Substitutions in a minibinder against a bacterial deaminase

A phenylalanine on one helix of the target, a bacterial deaminase, marks the hydrophobic side of a site otherwise rich in glutamates and other polar residues. A three-helix, 68-residue minibinder covers this site. All structures and effects described here are computed predictions that have not been verified by measurement.

Target sequence: MPYYTSRSSTVKPYVICHMMPSVDGRLRTERWNVSERAHQEYERTANTYDADAWLSGRKTMEEFASGHWKGRSRRGGKRLPRTDWVAPDAQRPGQSFGICLDPNGKLAWKSNKVGGDPLIQVLGEDVPEGYLTFLRGKGISYIFAGKKGAELNLRTVLDKLRRKFGIKQLMLEGGGETNGTFIHQGLVDELSLLVTPVADGAPGEPALFDVASVKPKKAIAHLRLKSVRKIATGMVWLKYRVQHNGRRAA

Starting binder sequence: MQRIRSKLQYQLGREVIEKRLDFEEAKKLVKEFFEKMHLNSDNEAKIESTAKNLYDMAQHELERRRRR

This is the structural model for those sequences.
Amino acid sequence: MPYYTSRSSTVKPYVICHMMPSVDGRLRTERWNVSERAHQEYERTANTYDADAWLSGRKTMEEFASGHWKGRSRRGGKRLPRTDWVAPDAQRPGQSFGICLDPNGKLAWKSNKVGGDPLIQVLGEDVPEGYLTFLRGKGISYIFAGKKGAELNLRTVLDKLRRKFGIKQLMLEGGGETNGTFIHQGLVDELSLLVTPVADGAPGEPALFDVASVKPKKAIAHLRLKSVRKIATGMVWLKYRVQHNGRRAA
Amino acid sequence: MQRIRSKLQYQLGREVIEKRLDFEEAKKLVKEFFEKMHLNSDNEAKIESTAKNLYDMAQHELERRRRR
């Protein structure tokens, strides 16, 4: 039997961080006025992957949600098991999922979809039972991925997404803190970057990777170039393989 | 999130550009997009700011095409 030393990469989805940063690594496109064709290239290049889902952090997803959930735990109601829940119609063939990291159960939704994709909420262990009732009432799937309220175990998230939803390829689409957390923990397999011909420079704006509390030496990910292509609208499409498992602490 | 924004900017941007829609027409398209895509269509401030970004991008692209 062949021996494999990188077995950890076979138990989770393949994670692609797909973004269209400015040349200086900014992420918010609203000020740029790049053409609709540049946005078409983002979708076209994303569609060259067979991604089963896209994932963003709570702050990023908040722009699409219906505000914050303001309910309270219901007194005397049916108690829900505090276990993962897959909504009955969440597993339609050919559908991708929209995944929200919401460890504190803050977001309210009016639908069980976001951007046309079935929603999955990723929760910490301490979210109120009323929030679980709310999610079930909307038909929104949820998984638990932490022992401590606000902190998520991202490896557990990826394992559950693979096992419970069949997600084999996951597109990581920011924000910068979520991207940074994934890459610092060695959970990103590939970078797919459409470098956009804009020099942004705006102070305080989100960067491609933001890790506020991690020692820089442990945060460094090394990359191997897979391809470079000039594409329409002056964009450069860079693909990198993220090196992990072969790097030991120095 | 970028995927939803890029879809909006491409799909609706094409329509605003091709039909030369004004801002109020662009805003109506954005509201309809929010409804269709299961986004918060009651957030009028977000719809207006999104429509402004869309409209500005479309006008910039129309100007760019005229200079060629």

Each mutant is compared with the parent sequence, meaning the best binder up to that point.

(1) Asp56 to Ser changes a helix 3 residue that only grazes target Asn33. The variant is predicted to gain affinity and becomes the parent sequence. Ser56 hydrogen-bonds to Asn33, and removing a negative charge may also suit this acidic site.

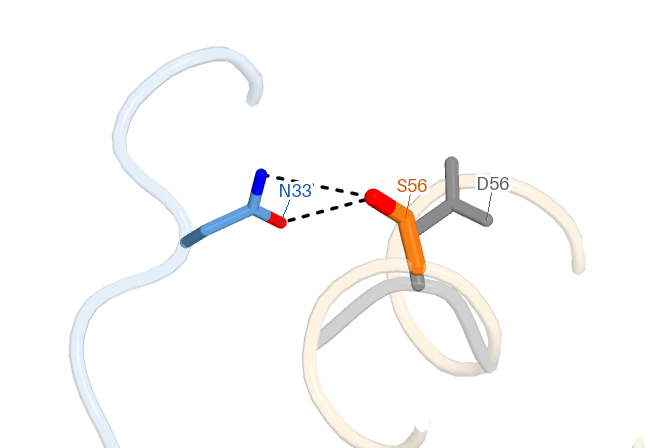
Asp56 to Ser beside target Asn33, with the old side chain gray, the new one orange and the target blue. These views use one predicted model apiece and draw its polar contacts as dashes; only those that persist from model to model count as bonds in the text.

(2) Tyr10 to Asn replaces a helix 1 ring that lies against target Glu36, His39 and Gln40 and hydrogen-bonds to the last. The variant shows far poorer predicted binding. Asn10 hydrogen-bonds to target Glu43 and nearby backbone but leaves Glu36, while binder Ile4 loses three packing partners. The polar bonds apparently cannot replace the ring's broad surface.

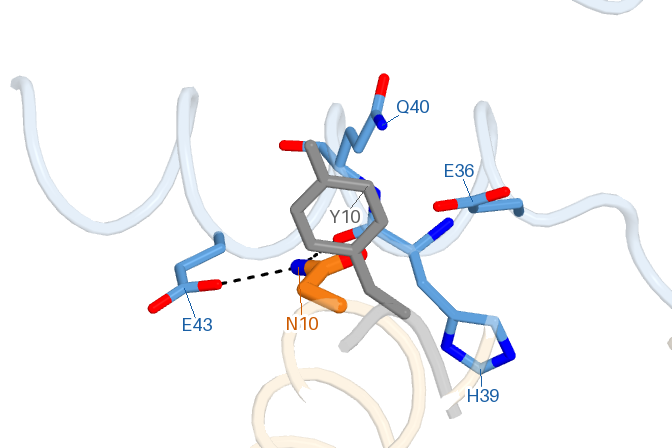
Tyr10 to Asn, with target Glu36, His39, Gln40 and Glu43.

(3) Arg5 to Pro removes salt bridges from helix 1 to target Glu30 and Glu63. In this binder, the substitution sharply reduces modelled binding. No reliable bound arrangement emerges, possibly because proline, lacking an amide hydrogen, distorts the helix.

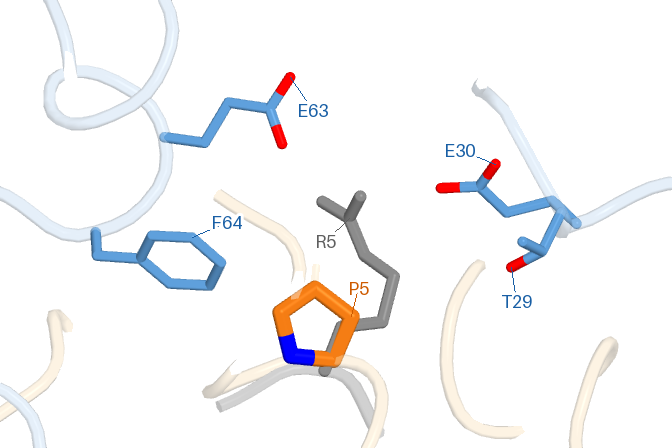
Arg5 to Pro, with target Thr29, Glu30, Glu63 and Phe64.

(4) Lys7 to Tyr is paired with Met57 to Trp. Lys7, in helix 1, forms a salt bridge with target Glu43; Met57, in helix 3, touches target Glu36 and bonds through its backbone to Asn33. The variant is expected to lose much of its affinity. Trp57 adds a hydrogen bond to the backbone of target Val34, but Tyr7 finds no stable partner. The lost charge pair may matter, although this mutant cannot separate the two substitutions.

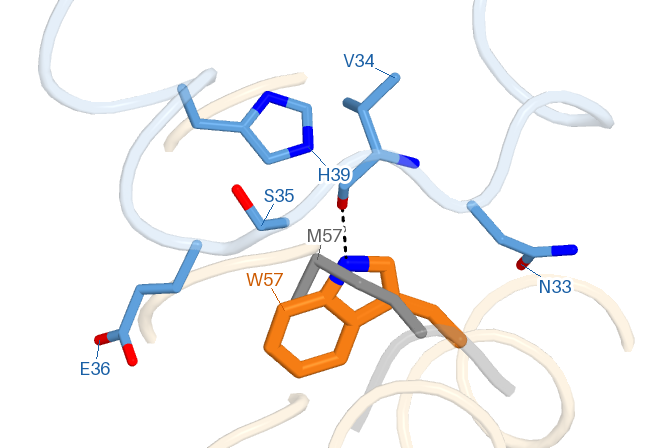
Met57 to Trp, with target Asn33, Val34, Ser35, Glu36 and His39.

(5) Leu39 to His alters a binder loop residue resting on target Phe64. The variant shows much poorer computed binding. The histidine still touches Phe64, but binder Met37 and Asn40 lose backbone hydrogen bonds to target Gly115 and Phe64. Nonpolar leucine probably seats the loop so that these bonds can form.

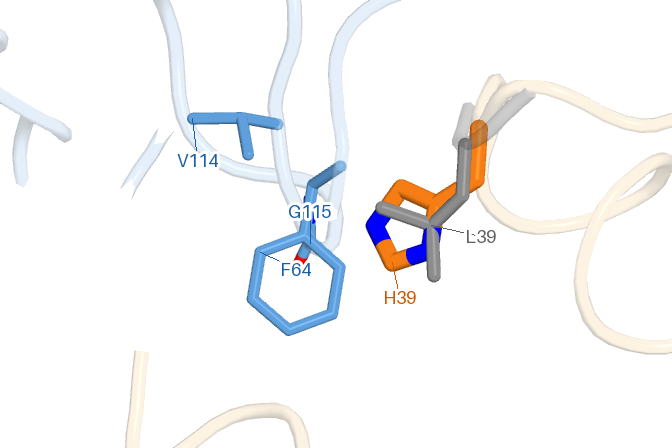
Binder Leu39 to His, with target Phe64, Val114 and Gly115.

(6) Arg3 to Tyr replaces a helix 1 residue that touches target Trp54 and Glu173 and pairs with Asp117. In this binder, the substitution does not appreciably alter predicted binding, and it is not kept. Tyr3 meets target Glu43, Ala46 and Asn47, hydrogen-bonding to Asn47 and, through its backbone, to Glu173. One set of contacts seems to offset the other.

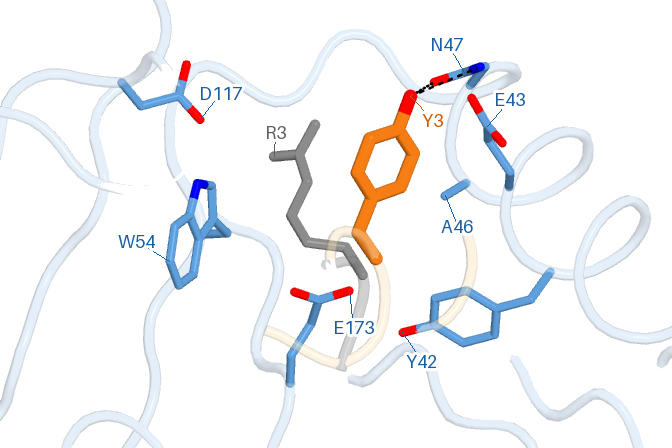
Arg3 to Tyr, with target residues including Glu43, Asn47, Trp54, Asp117 and Glu173.

(7) Lys7 to Asn and Lys46 to Gln, the latter in helix 3, remove salt bridges to target Glu43 and Glu63, respectively. The variant is predicted to lose a great deal of affinity. Both amides still reach their glutamates, Gln46 with a hydrogen bond. Neutral contact therefore seems a poor replacement for positive charge at one or both positions.

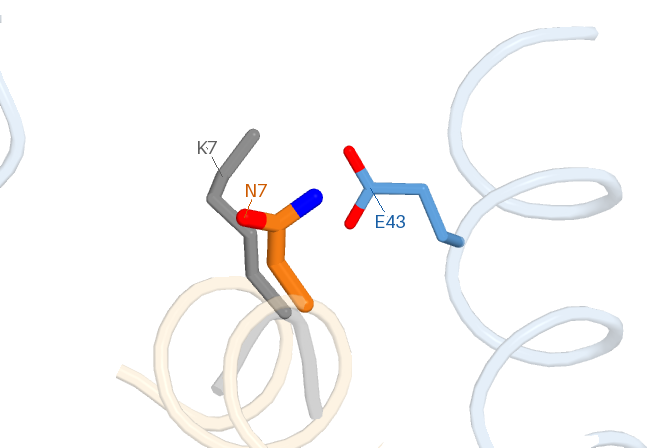
Lys7 to Asn, with target Glu43.

(8) Ile4 to Ser shortens a helix 1 side chain nestled among target Trp54, Phe64, Val114 and Gly115. The variant shows far poorer modelled binding. The binder can no longer be placed with confidence, suggesting that a small hydroxyl side chain cannot anchor it in this hydrophobic patch.

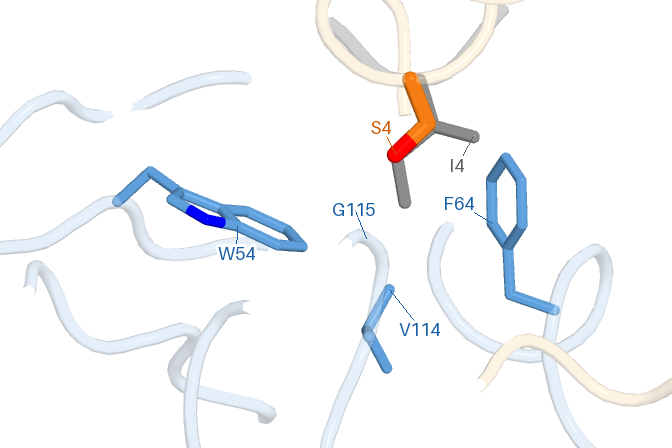
Ile4 to Ser, with target Trp54, Phe64, Val114 and Gly115.

(9) Lys7 to Tyr, now alone, removes the salt bridge to target Glu43. In this binder, it greatly reduces predicted binding. The modelled complex is uncertain, so new contacts cannot be assigned. This substitution could by itself account for mutant 4, and the result supports a role for the lysine's charge.

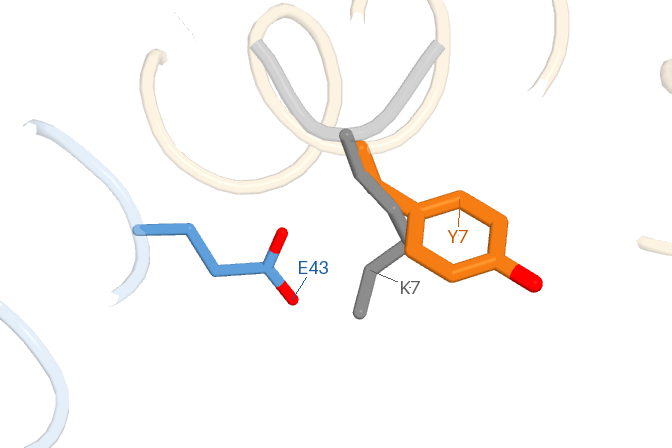
Lys7 to Tyr, with target Glu43.

(10) Tyr10 to Asn is combined with Arg64 to Phe. Tyr10 covers target Glu36, His39 and Gln40, whereas binder Arg64, in helix 3, merely brushes target Asn33 and Ser35. The variant is expected to lose considerable affinity. The new phenylalanine makes no lasting contact, while Asn10 bonds as in mutant 2 and binder Ile4 again loses packing. Removing the tyrosine is probably explanation enough.

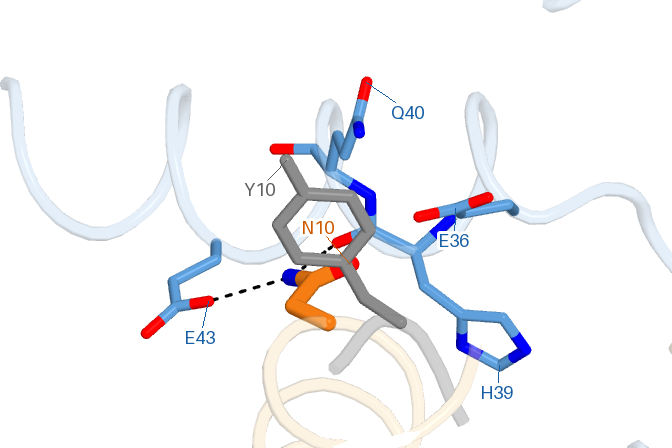
Tyr10 to Asn, with target Glu36, His39, Gln40 and Glu43.

(11) His38 to Asn changes a binder loop residue lying against target Ser111 and Lys113. The variant shows essentially unchanged computed binding and is not carried forward. Asn38 keeps the Lys113 contact and hydrogen-bonds to the backbone of target Gly116, which may compensate for leaving Ser111.

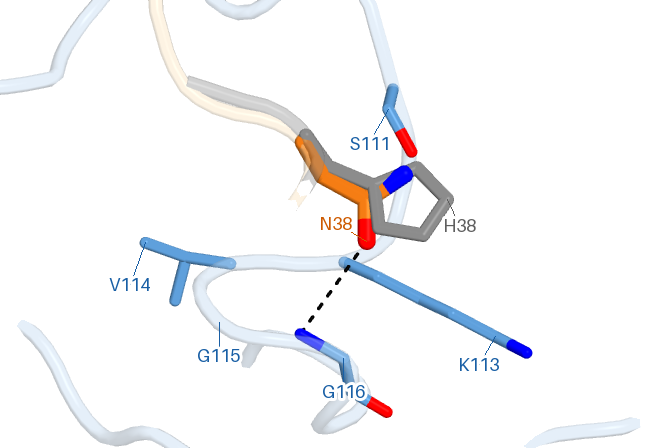
His38 to Asn, with target Ser111, Lys113, Val114, Gly115 and Gly116.

(12) Gln9 to Met accompanies His38 to Asp. Gln9, in helix 1, touches target His39, and binder His38 touches target Ser111 and Lys113. In this binder, the pair boosts predicted binding, and both enter the parent sequence. Met9 lies on His39, while Asp38 hydrogen-bonds to Ser111 and stays against Lys113. Nonpolar packing on the histidine or a negative charge near the lysine could help, but neither substitution is tested alone.

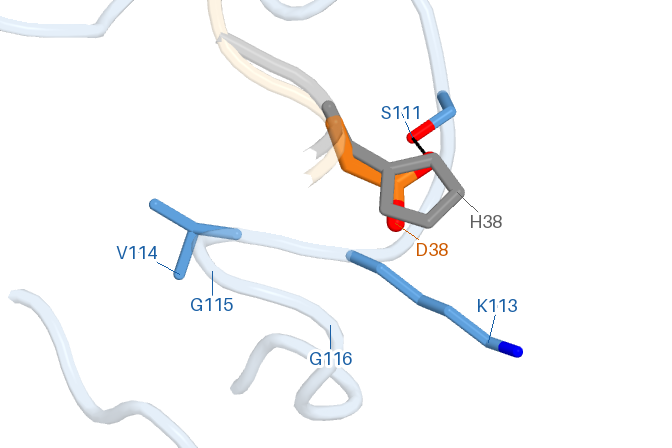
His38 to Asp, with target Ser111, Lys113, Val114, Gly115 and Gly116.

(13) Arg5 to Phe gives up the salt bridges to target Glu30 and Glu63. The variant is predicted to gain affinity and becomes the parent sequence. Phe5 rests on target His39, and the backbones of binder Gln2 and Arg3 gain hydrogen bonds to target Glu173. The ring may seat the helix better. The loss in mutant 3 thus probably reflects proline's geometry more than the missing charge.

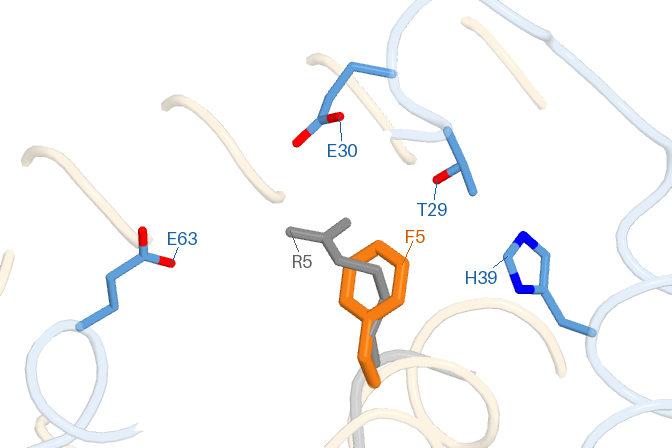
Arg5 to Phe, with target Thr29, Glu30, His39 and Glu63.

(14) Tyr10 to Thr is paired with Arg65 to Tyr. Tyr10 spans target Glu36, His39 and Gln40; binder Arg65, in helix 3, pairs with Glu36 but lies near the like-charged target Arg37. The variant shows poorer modelled binding. Thr10 hydrogen-bonds to target Glu43 but misses Glu36, and Tyr65 has no consistent partner. Both substitutions withdraw contact from Glu36, so either could contribute.

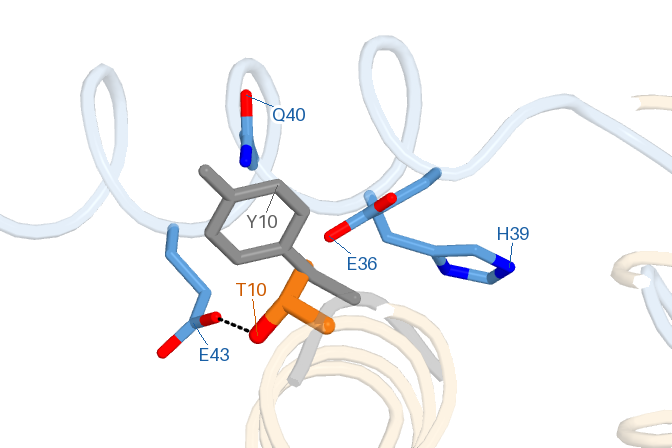
Tyr10 to Thr, with target Glu36, His39, Gln40 and Glu43.

(15) Tyr10 to Thr with Lys46 to Asn removes the same ring, along with a lysine that pairs with target Glu63 and touches Phe64. In this binder, the combination reduces predicted binding. Thr10 reaches only target Gln40 and Glu43, and Asn46 only the backbone of Glu63. Lost packing and the lost salt bridge are both plausible causes.

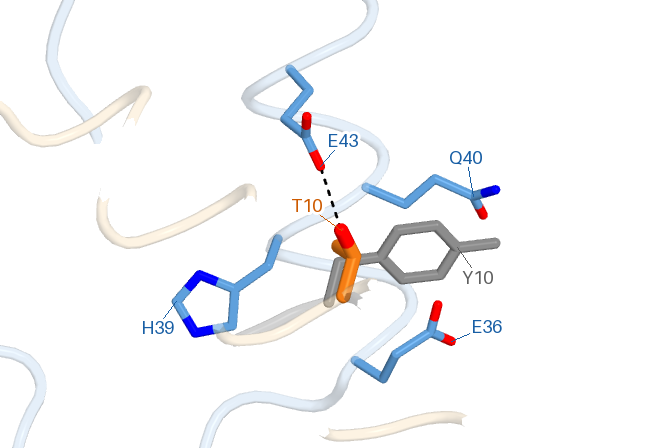
Tyr10 to Thr, with target Glu36, His39, Gln40 and Glu43.

(16) Arg3 to Met is combined with Met57 to Trp. The backbones of the old residues bond to target Glu173 and Asn33, respectively, and Met57 also touches target Glu36. The variant is expected to lose much of its affinity. Met3 meets target Tyr42, Glu43 and Ala46, and Trp57 spreads from target Asn33 to His39, but binder Ile4 leaves target Trp54 and Gly115 while gaining Val114. The bulky indole may displace helix 1, although its effect is not isolated.

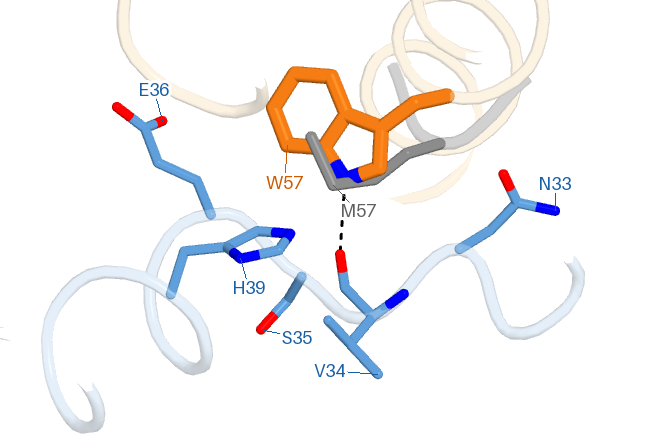
Met57 to Trp, with target Asn33, Val34, Ser35, Glu36 and His39.

(17) Arg3 to Ala trims a residue whose backbone hydrogen-bonds to target Glu173. The variant shows about the same predicted binding, and the parent sequence stands. Ala3 keeps that bond, suggesting that the side chain matters little. Binder Phe5 and Ser6 each lose an interaction with target His39, and the contacts do not clearly explain why this is tolerated.

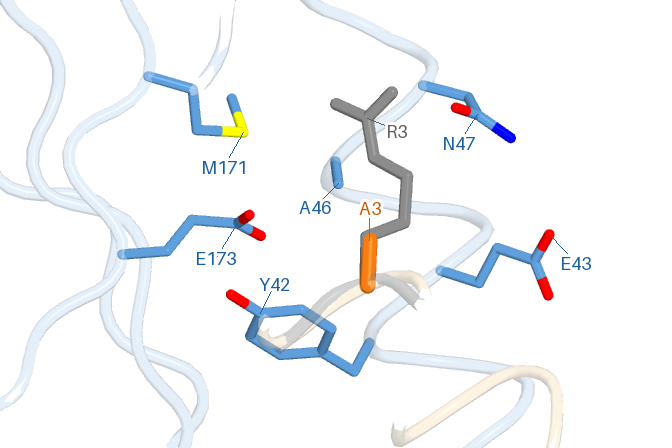
Arg3 to Ala, with target residues including Tyr42, Glu43, Met171 and Glu173.

The best design carries Arg5 to Phe, Gln9 to Met, His38 to Asp and Asp56 to Ser. It is predicted to bind far better than the starting binder, and its interface is modelled with confidence.

Final binder sequence: MQRIFSKLMYQLGREVIEKRLDFEEAKKLVKEFFEKMDLNSDNEAKIESTAKNLYSMAQHELERRRRR

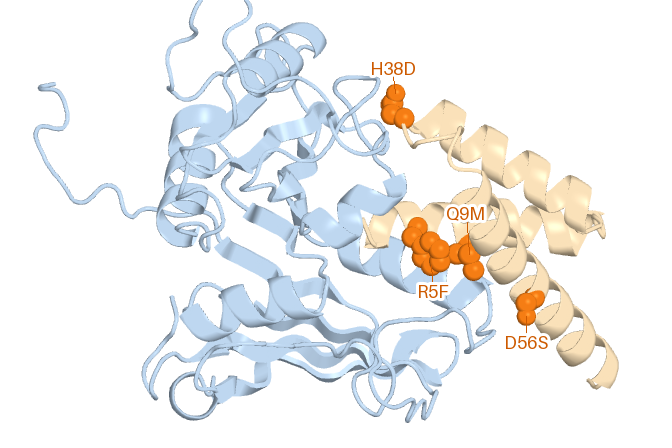
The final complex, with the target pale blue, the binder pale orange and the side chains that differ from the start as orange spheres.

The predictions favor an interface carried by binder helix 1 and the loop after helix 2. Hydrophobic Ile4 and Leu39 suit the patch around target Trp54 and Phe64, aromatic Tyr10 covers the helix bearing target His39, and positively charged Lys7 pairs with target Glu43. Binder Lys46 and Arg65 also meet glutamates, although their value is tested only in double mutants. The predictions further favor phenylalanine at binder position 5, a small neutral hydrogen-bonding residue at 56, and Met9 together with Asp38. Position 3 accepts side chains as different as alanine and tyrosine.

The predictions disfavor polar replacements for binder Ile4 or Leu39, proline at position 5, uncharged residues at 7 and short polar residues at 10. Tryptophan at 57 is suspect, though never tested alone. New hydrogen bonds do not appear to make up for losing the main packing contacts or the charge at position 7.